# Designing a minibinder for a Lactobacillus LytTR protein

The target is a LytTR family DNA-binding domain-containing protein from Lactobacillus.

Target sequence: MKPSDVILVRVEGGGTVIYTGKGKYFSRKRLYEVYQQLGQDFMQISKQAVVNLTCLESVEASFNGTMFLRLEHGLSDYISRKYLPEFKRYLGL

Starting binder: MEKKLSDLTPEQKKAALDAIDIAQDAAKAGFKSVVGFDGNDDDASILLIFELDPKEGEVVLAEIIRRLSKKGRVEVEDDGDRKVLRLSPREEQ

A model of the two together, with the target as the first chain:
């Protein structure tokens, strides 16, 4: 599986789930280990998730300050407030 | 054809960051908003979509349009009870 096929990586049920356009795959590796294999277009958005920024389609802002990321193939996740400054810094570069 | 954040040029990414910051300010004022991307690689537009607050939506919308106009051309579209603001690259001669 190529890193470019990966859309979202998320910790679920004691393992790491790798979401692609063709389906999801389970890994026994920890999130940071999978993240290390993915390369430059990936960013951690919470303690539990890494996202492929090339797959980001929209960002929804809520009144409480959280942000919801919509990705390709109907995938989505929330960016944690702790990671939001890094996400904004990435956009500003 | 839908576009993704990574399809944007560095200048367009900075405009997207500005739109995201404006969307967060709007959300704090009670206006849920979405930042999306539309157009082709050379003319990609940034969409800012609001659900209107009948009581204060007009004043907040005017301020949002003012801020976005500093970043590029703004077109306003009415989509029922939603406003769609299209921010396009400024064509200065």
């Amino acid at each position: 599986m190529k890193p470019s096929d990966v859309i979202l990586v998320r910790v679920e049920g004691g393992g790491t789930v790798i979401y692609t356009g063709k389906g999801k795959y389970f890994s026994r590796k920890r999130l940071y280990e999978v993240y290390q294999q993915l390369g430059q277009d990936f960013m951690q958005i919470s303690k539990q998730a890494v996202v492929n920024l090339t797959c980001l389609e929209s960002v929804e802002a809520s009144f409480n300050g959280t942000m919801f990321l919509r990705l390709e193939h109907g995938l989505s996740d929330y960016i944690s407030r702790k990671y939001l400054p890094e996400f904004k810094r990435y956009l500003g570069l | 054809m839908e576009k993704k954040l990574s399809d944007l040029t560095p200048e367009q990414k900075k405009a997207a960051l500005d739109a995201i910051d404006i969307a967060q300010d709007a959300a704090k004022a009670g206006f849920k908003s979405v930042v999306g991307f539309d157009g082709n690689d050379d003319d990609a537009s940034i969409l800012l979509i609001f659900e209107l607050d009948p009581k204060e939506g007009e004043v907040v919308l005017a301020e949002i349009i003012r801020r976005l106009s500093k970043k590029g051309r703004v077109e306003v579209e009415d989509d029922g009870d939603r406003k769609v603001l299209r921010l396009s690259p400024r064509e200065e001669q």

Every structure and outcome here comes from computed predictions of the interface, and none from measurement.

1. What does p.Lys4Phe/p.Leu17Tyr/p.Ile20Trp/p.Val35His do to the starting binder? It is predicted to impair binding severely. Originally, binder Lys4 forms a salt bridge with target Glu72, Leu17 and Ile20 in the first helix rest against the target, and Val35 hydrogen-bonds to its backbone. The variant cannot be placed reliably. Four new rings may crowd the interface, but none can be blamed individually.

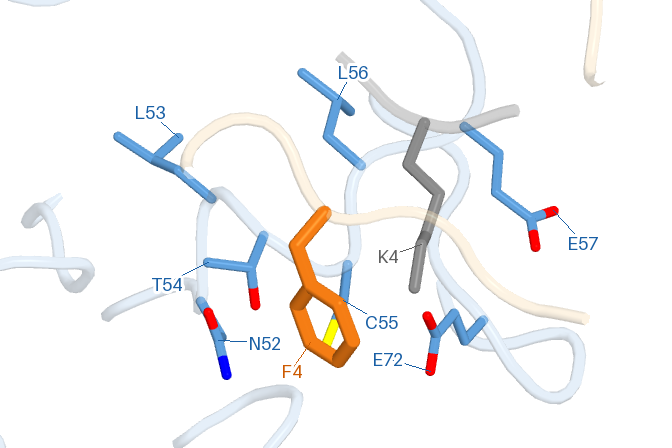
The p.Lys4Phe site near target Cys55 and Glu72, overlaid on the earlier pose, with the old side chain gray, the new one orange and target residues blue. In every panel, a dashed line is a polar contact in that particular model; some don't hold up in repeat predictions, and the text doesn't count them.

2. How does the binder fare with p.Lys4Asn/p.Gly36Leu? This pair is predicted to impair binding greatly, and no dependable complex emerges. Asparagine lacks the charge that pairs the binder's opening loop with target Glu72. Gly36, in the binder's first strand, only grazes target Glu57 and Ser58, and there may be too little room for leucine.

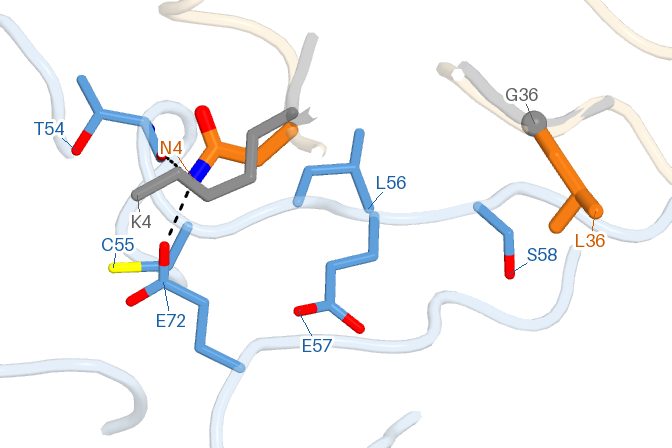
Substitutions p.Lys4Asn/p.Gly36Leu with target Glu57, Ser58 and Glu72.

3. What follows from p.Lys4Ser/p.Ser6His/p.Leu17Val/p.Ala27Arg? Together they are predicted to impair binding sharply. The binder gives up its Lys4 charge, the serine that hydrogen-bonds to target Thr54, and some reach toward target Leu91. A long arginine also replaces the small alanine lying against target Ala61 and Ser62. Any of these could matter, as the new arrangement is uncertain.

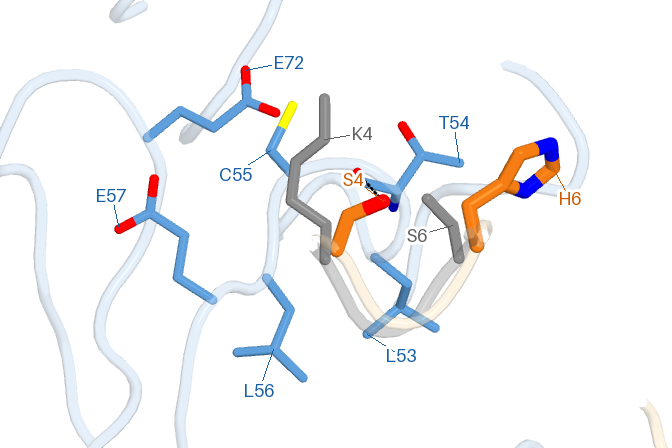
Substitutions p.Lys4Ser/p.Ser6His beside target Thr54, Cys55 and Glu72.

4. What is the effect of p.Glu2Gln/p.Glu11Lys/p.Gln24Glu/p.Ser33Ala? The set is predicted to improve binding greatly and gives the best design so far. Binder Glu2 sits near the similarly negative target Glu57, whereas neutral Gln2 settles against it. Binder position 24 keeps touching target Met67 and turns its hydrogen bond with target Lys88 into a salt bridge. Ala33 retains a backbone hydrogen bond to target Ala61, and position 11 has no lasting contact either way. Better charge matching plausibly outweighs a lost salt bridge between binder Lys32 and target Glu60.

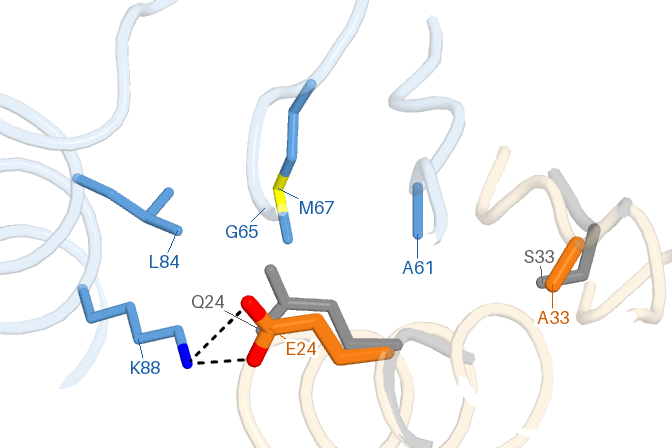
Substitutions p.Gln24Glu/p.Ser33Ala with target Ala61, Met67 and Lys88.

5. What happens when p.Asp18Val/p.Asp43Glu is added? It is predicted to improve binding, and both substitutions are carried forward. Neither position, one in the first helix and one in the second strand, steadily touches the target before or after. Binder Lys13 does gain a contact with target Leu91, so a small adjustment of the helix is a possible explanation.

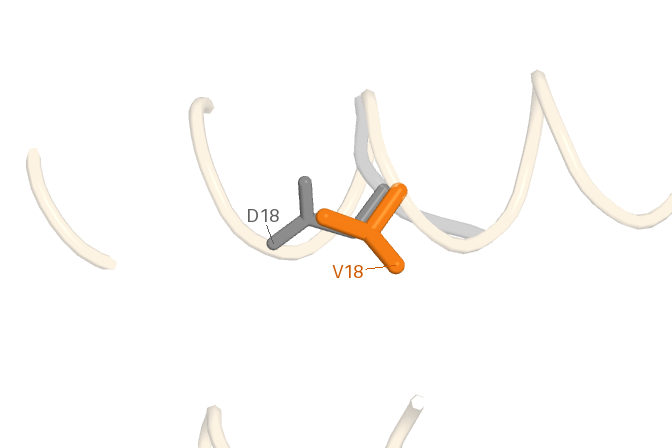
The p.Asp18Val site, with no target residue near enough to draw.

6. How does p.Gly36Ala/p.Val59Ala compare with the best design so far? Predicted binding is essentially unchanged, so the pair is not kept. Alanine at 36 skims target Glu57 and Ser58 much as glycine does. The binder's own position 59, in its second helix, makes no steady target contact with either side chain.

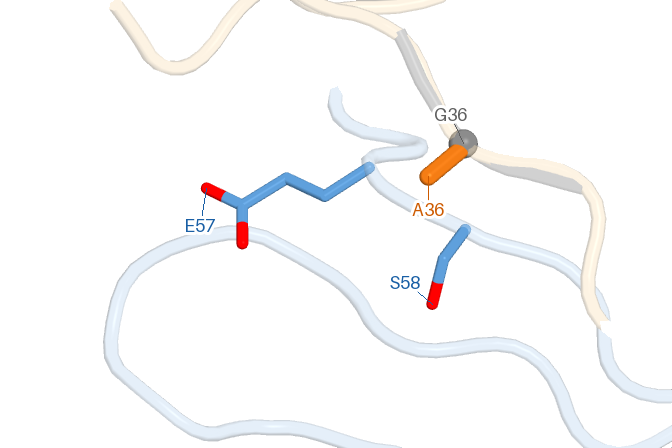
Substitution p.Gly36Ala next to target Glu57 and Ser58.

7. What comes of restoring two starting residues with p.Gln2Glu/p.Glu24Gln? The reversal is predicted to impair binding. A negative charge returns beside target Glu57, while binder position 24 drops from a salt bridge to a hydrogen bond with target Lys88 and loses touch with Met67. This supports the charge explanation for trial 4, without separating the two positions.

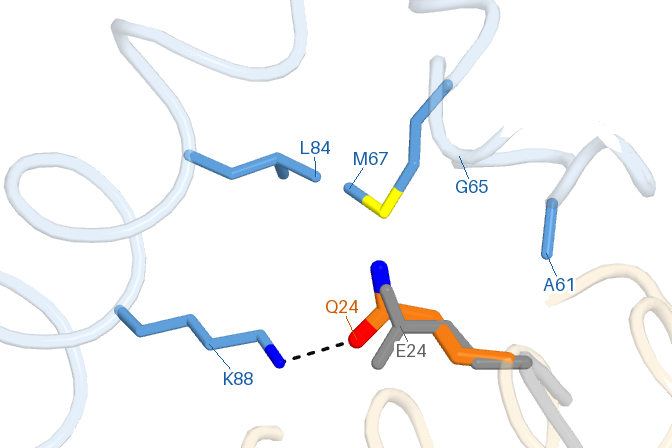
Substitution p.Glu24Gln with target Met67 and Lys88.

8. Where does p.Gln2Asn/p.Leu17His leave the design? It is predicted to impair binding heavily, with no trustworthy placement of the binder. Leu17 normally lies against target Lys88 and Leu91, whose hydrocarbon portions probably suit leucine better than a polar histidine. Shortening Gln2 could also disturb its contact with target Glu57.

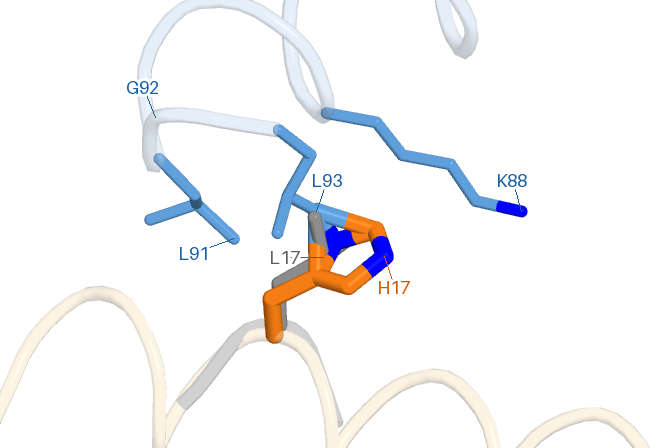
Substitution p.Leu17His among target Lys88, Leu91, Gly92 and Leu93.

9. And what of p.Leu5Val/p.Leu17Arg? These substitutions are predicted to impair binding severely. Binder Leu5, in the opening loop, nestles among target Leu56, Tyr90 and Leu91. Valine may be too short for this hydrophobic patch, and arginine at 17 would bring a charge close to the same Leu91. Both ideas are inferences, because the variant's position is unresolved.

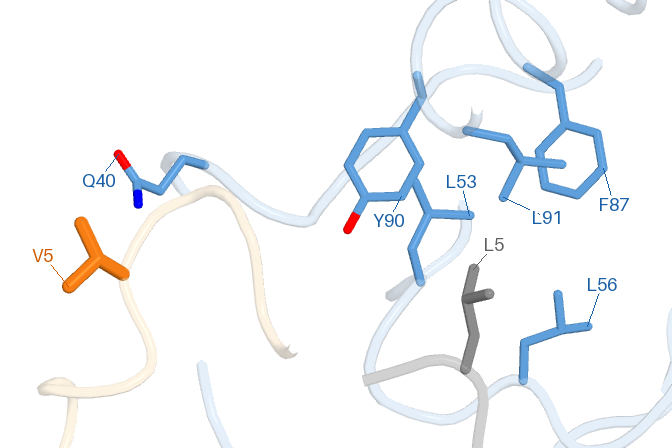
Substitution p.Leu5Val overlaid on the earlier pose, with target Leu56, Tyr90 and Leu91.

10. How does the design respond to p.Glu24Arg/p.Phe37Tyr? The pair is predicted to impair binding by a wide margin, and the modelled complex is unreliable. Arginine would face target Lys88 with a like charge in place of a salt bridge. That seems the likelier cause, although tyrosine also adds a hydroxyl to the binder ring that rests on target Glu57.

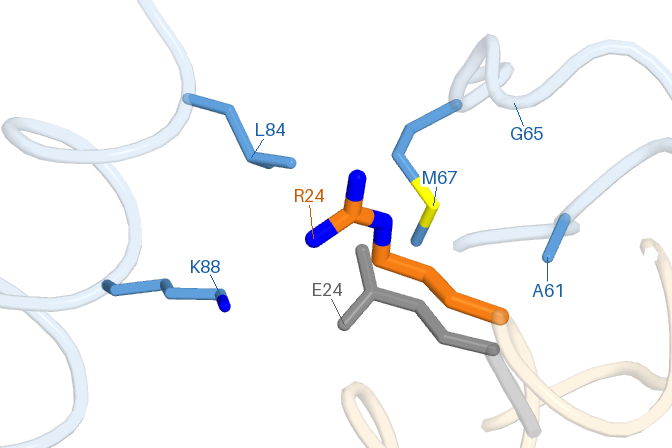
Substitution p.Glu24Arg near target Met67, Leu84 and Lys88.

11. What does p.Leu5Met/p.Asp21Arg bring? It is predicted to impair binding. Met5 keeps the backbone hydrogen bond with target Leu56 and touches Thr54, but leaves Tyr90 and Leu91. Arg21 leans on target Leu93, giving up the salt bridge that Asp21 makes with Lys88. Binder Lys13, Lys14 and Leu17 also lose contacts along that target helix. New contacts from binder Ser6 to target Thr54 and from Ile20 to target Val59 apparently do not compensate.

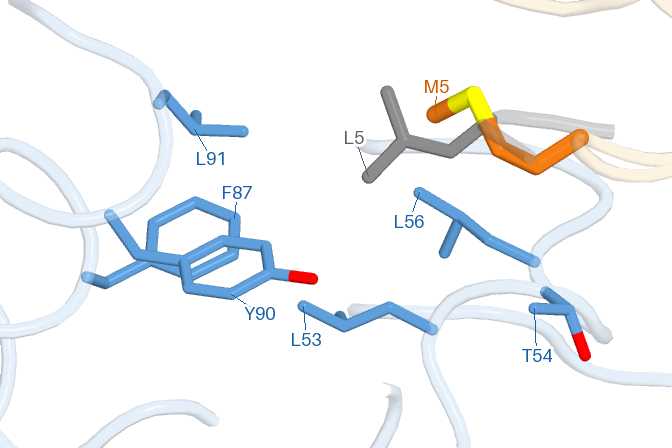
Substitution p.Leu5Met with target Thr54, Leu56, Tyr90 and Leu91.

12. What results from p.Gln2Glu/p.Ala33Trp? This combination is predicted to impair binding strongly and yields no credible bound arrangement. Glu2 would restore the repulsion with target Glu57. Binder position 33 meets target Ala61 through its backbone with either serine or alanine, and a bulky tryptophan may obstruct that close approach.

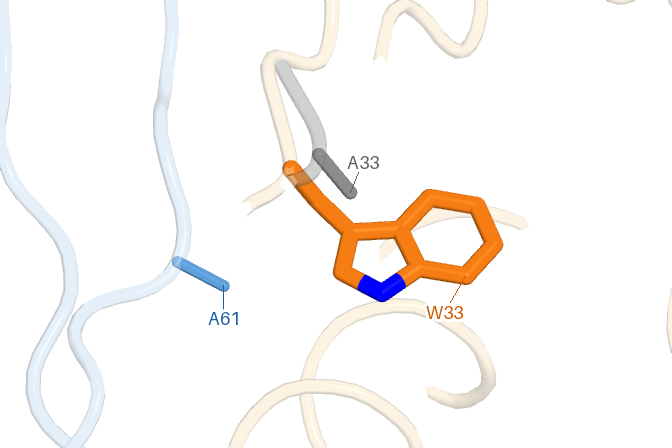
Substitution p.Ala33Trp beside target Ala61.

13. How does p.Gly36Ala/p.Phe50Ile turn out? It is predicted to improve binding, making this the best design so far. Position 36 still only brushes target Glu57 and Ser58, and position 50, in the binder's second strand, has no steady target contact before or after. The contacts do not explain the gain. Ala36 also appears in the neutral trial 6, which hints at a role for Ile50, but neither is tested alone.

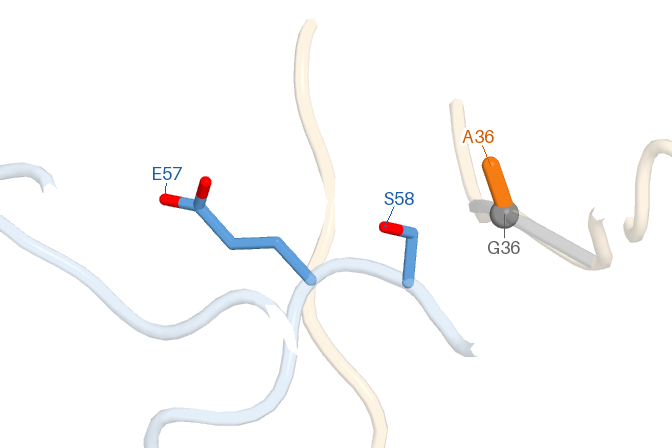
The p.Gly36Ala site alongside target Glu57 and Ser58.

14. What happens with p.Lys4Asp/p.Ser6Gly/p.Leu17Ala/p.Phe37Pro? The four are predicted to impair binding drastically, leaving the binder without a definite position. Aspartate would repel target Glu72, glycine removes the hydroxyl that bonds to target Thr54, and alanine offers little surface to target Leu91. Proline removes the ring against target Glu57 and may distort the binder's strand.

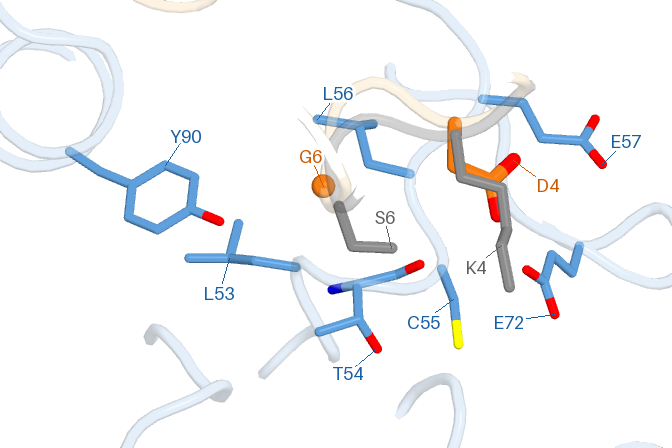
Substitutions p.Lys4Asp/p.Ser6Gly near target Thr54 and Glu72.

15. How do things change with p.Lys3Tyr/p.Ile20Asp? The change is predicted to impair binding greatly, and its new contacts cannot be read with confidence. Binder Lys3 hardly meets the target, but Ile20 by now sits against target Val59, Met67 and Phe87. Burying a charged aspartate in that oily patch is probably the larger cost.

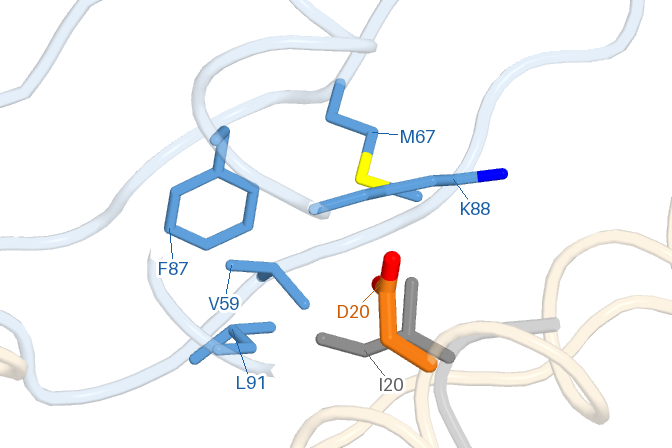
Substitution p.Ile20Asp overlaid on the earlier pose, with target Val59, Met67 and Phe87.

16. What about p.Ile20Met/p.Val34Phe, which keeps both sites hydrophobic? It too is predicted to impair binding severely. Met20 still touches target Val59 and Phe87 but trades Met67 for Leu91. Phe34 lies against target Glu60 as valine does, and binder Leu5 loses target Tyr90. Side-chain shape may matter here, though these modest shifts do not fully explain so large a drop.

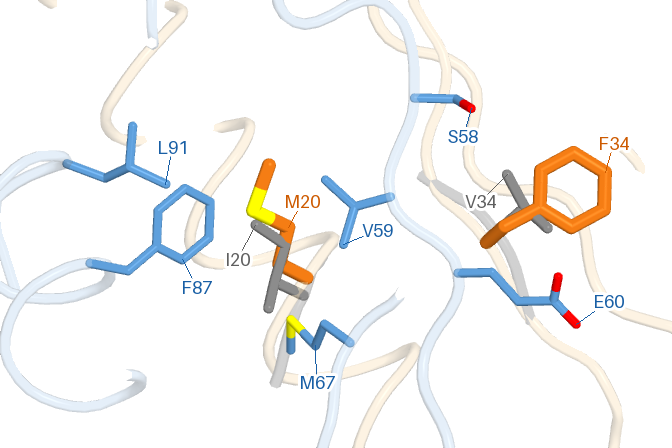
Substitutions p.Ile20Met/p.Val34Phe with target Val59, Glu60, Met67, Phe87 and Leu91.

17. What is the outcome of p.Leu5Gln/p.Leu17Met? Replacing these leucines is predicted to impair binding sharply, with no convincing complex. Glutamine would put a polar amide among target Leu56, Tyr90 and Leu91, and flexible methionine may fit less snugly against target Lys88 and Leu91. Their separate effects are unknown.

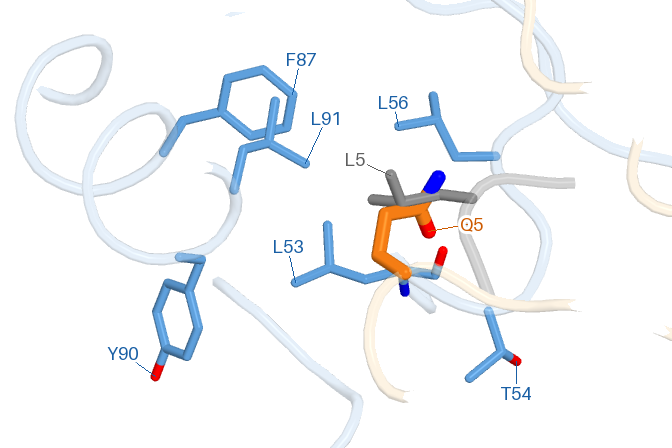
Substitution p.Leu5Gln among target Leu56, Tyr90 and Leu91.

18. How does p.Lys14Gln/p.Glu24Asn perform? Binding is predicted to stay about the same, and the pair is not adopted. Binder position 14 exchanges a backbone hydrogen bond with target Leu91 for a bond to the backbone of Gly92. Asn24 hydrogen-bonds to target Lys88 but loses the salt bridge and the Met67 contact. New contacts from binder Leu5 to target Leu53 and from Phe37 to target Leu56 may offset those losses.

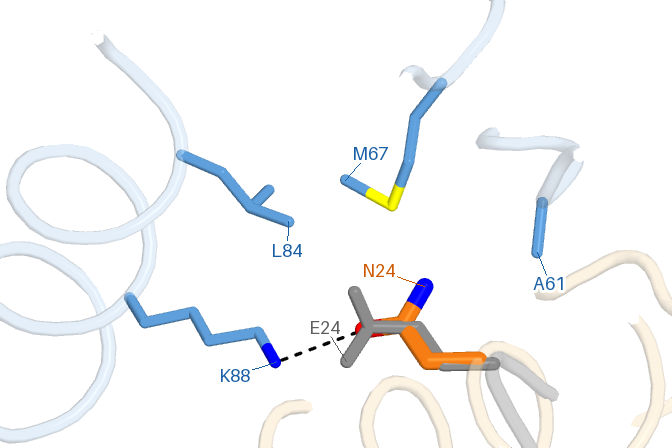
Substitution p.Glu24Asn near target Met67 and Lys88.

The best design overall comes from trial 13. It combines the substitutions of trials 4, 5 and 13, which together are predicted to improve binding greatly over the start, and its interface is modelled with confidence.

Final binder: MQKKLSDLTPKQKKAALVAIDIAEDAAKAGFKAVVAFDGNDDEASILLIIELDPKEGEVVLAEIIRRLSKKGRVEVEDDGDRKVLRLSPREEQ

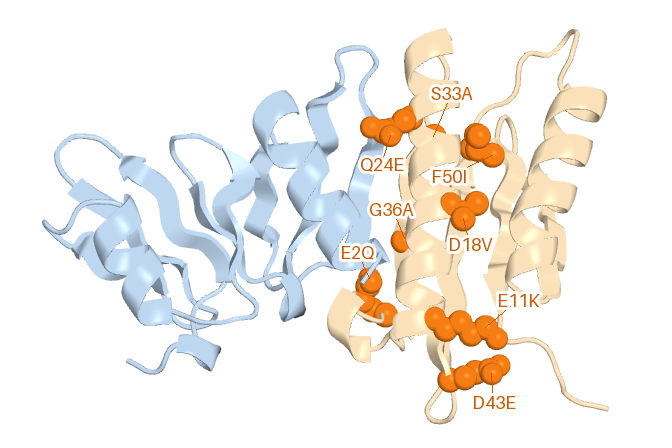
The whole final complex, with the target pale blue, the binder pale orange and side chains that differ from the start as orange spheres.

For this target, the predictions favor branched hydrophobic side chains at three binder positions: Leu5 against target Leu56, Tyr90 and Leu91, Leu17 against target Lys88 and Leu91, and Ile20 against target Val59, Met67 and Phe87. Every variant that replaces one of them is predicted to impair binding, even with methionine, although each also carries other substitutions.

Around this core, the predictions favor matched charges. Binder Asp21 and Glu24 pair with target Lys88, binder Lys4 pairs with target Glu72, and neutral Gln2 sits beside target Glu57. Position 24 has some latitude, since asparagine is tolerated alongside Gln14. Backbone hydrogen bonds join binder positions 5, 33 and 35 to target Leu56, Ala61 and Val59 respectively, supported by binder Ser6 at target Thr54 and Phe37 at target Glu57.

The predictions argue against polar or charged groups in the hydrophobic core, arginine facing target Lys88, and acids facing target Glu57 or Glu72. They also favor keeping binder positions 27, 33 and 36 small and the valines at 34 and 35 in place, with the same caution that these substitutions are only tested in combination.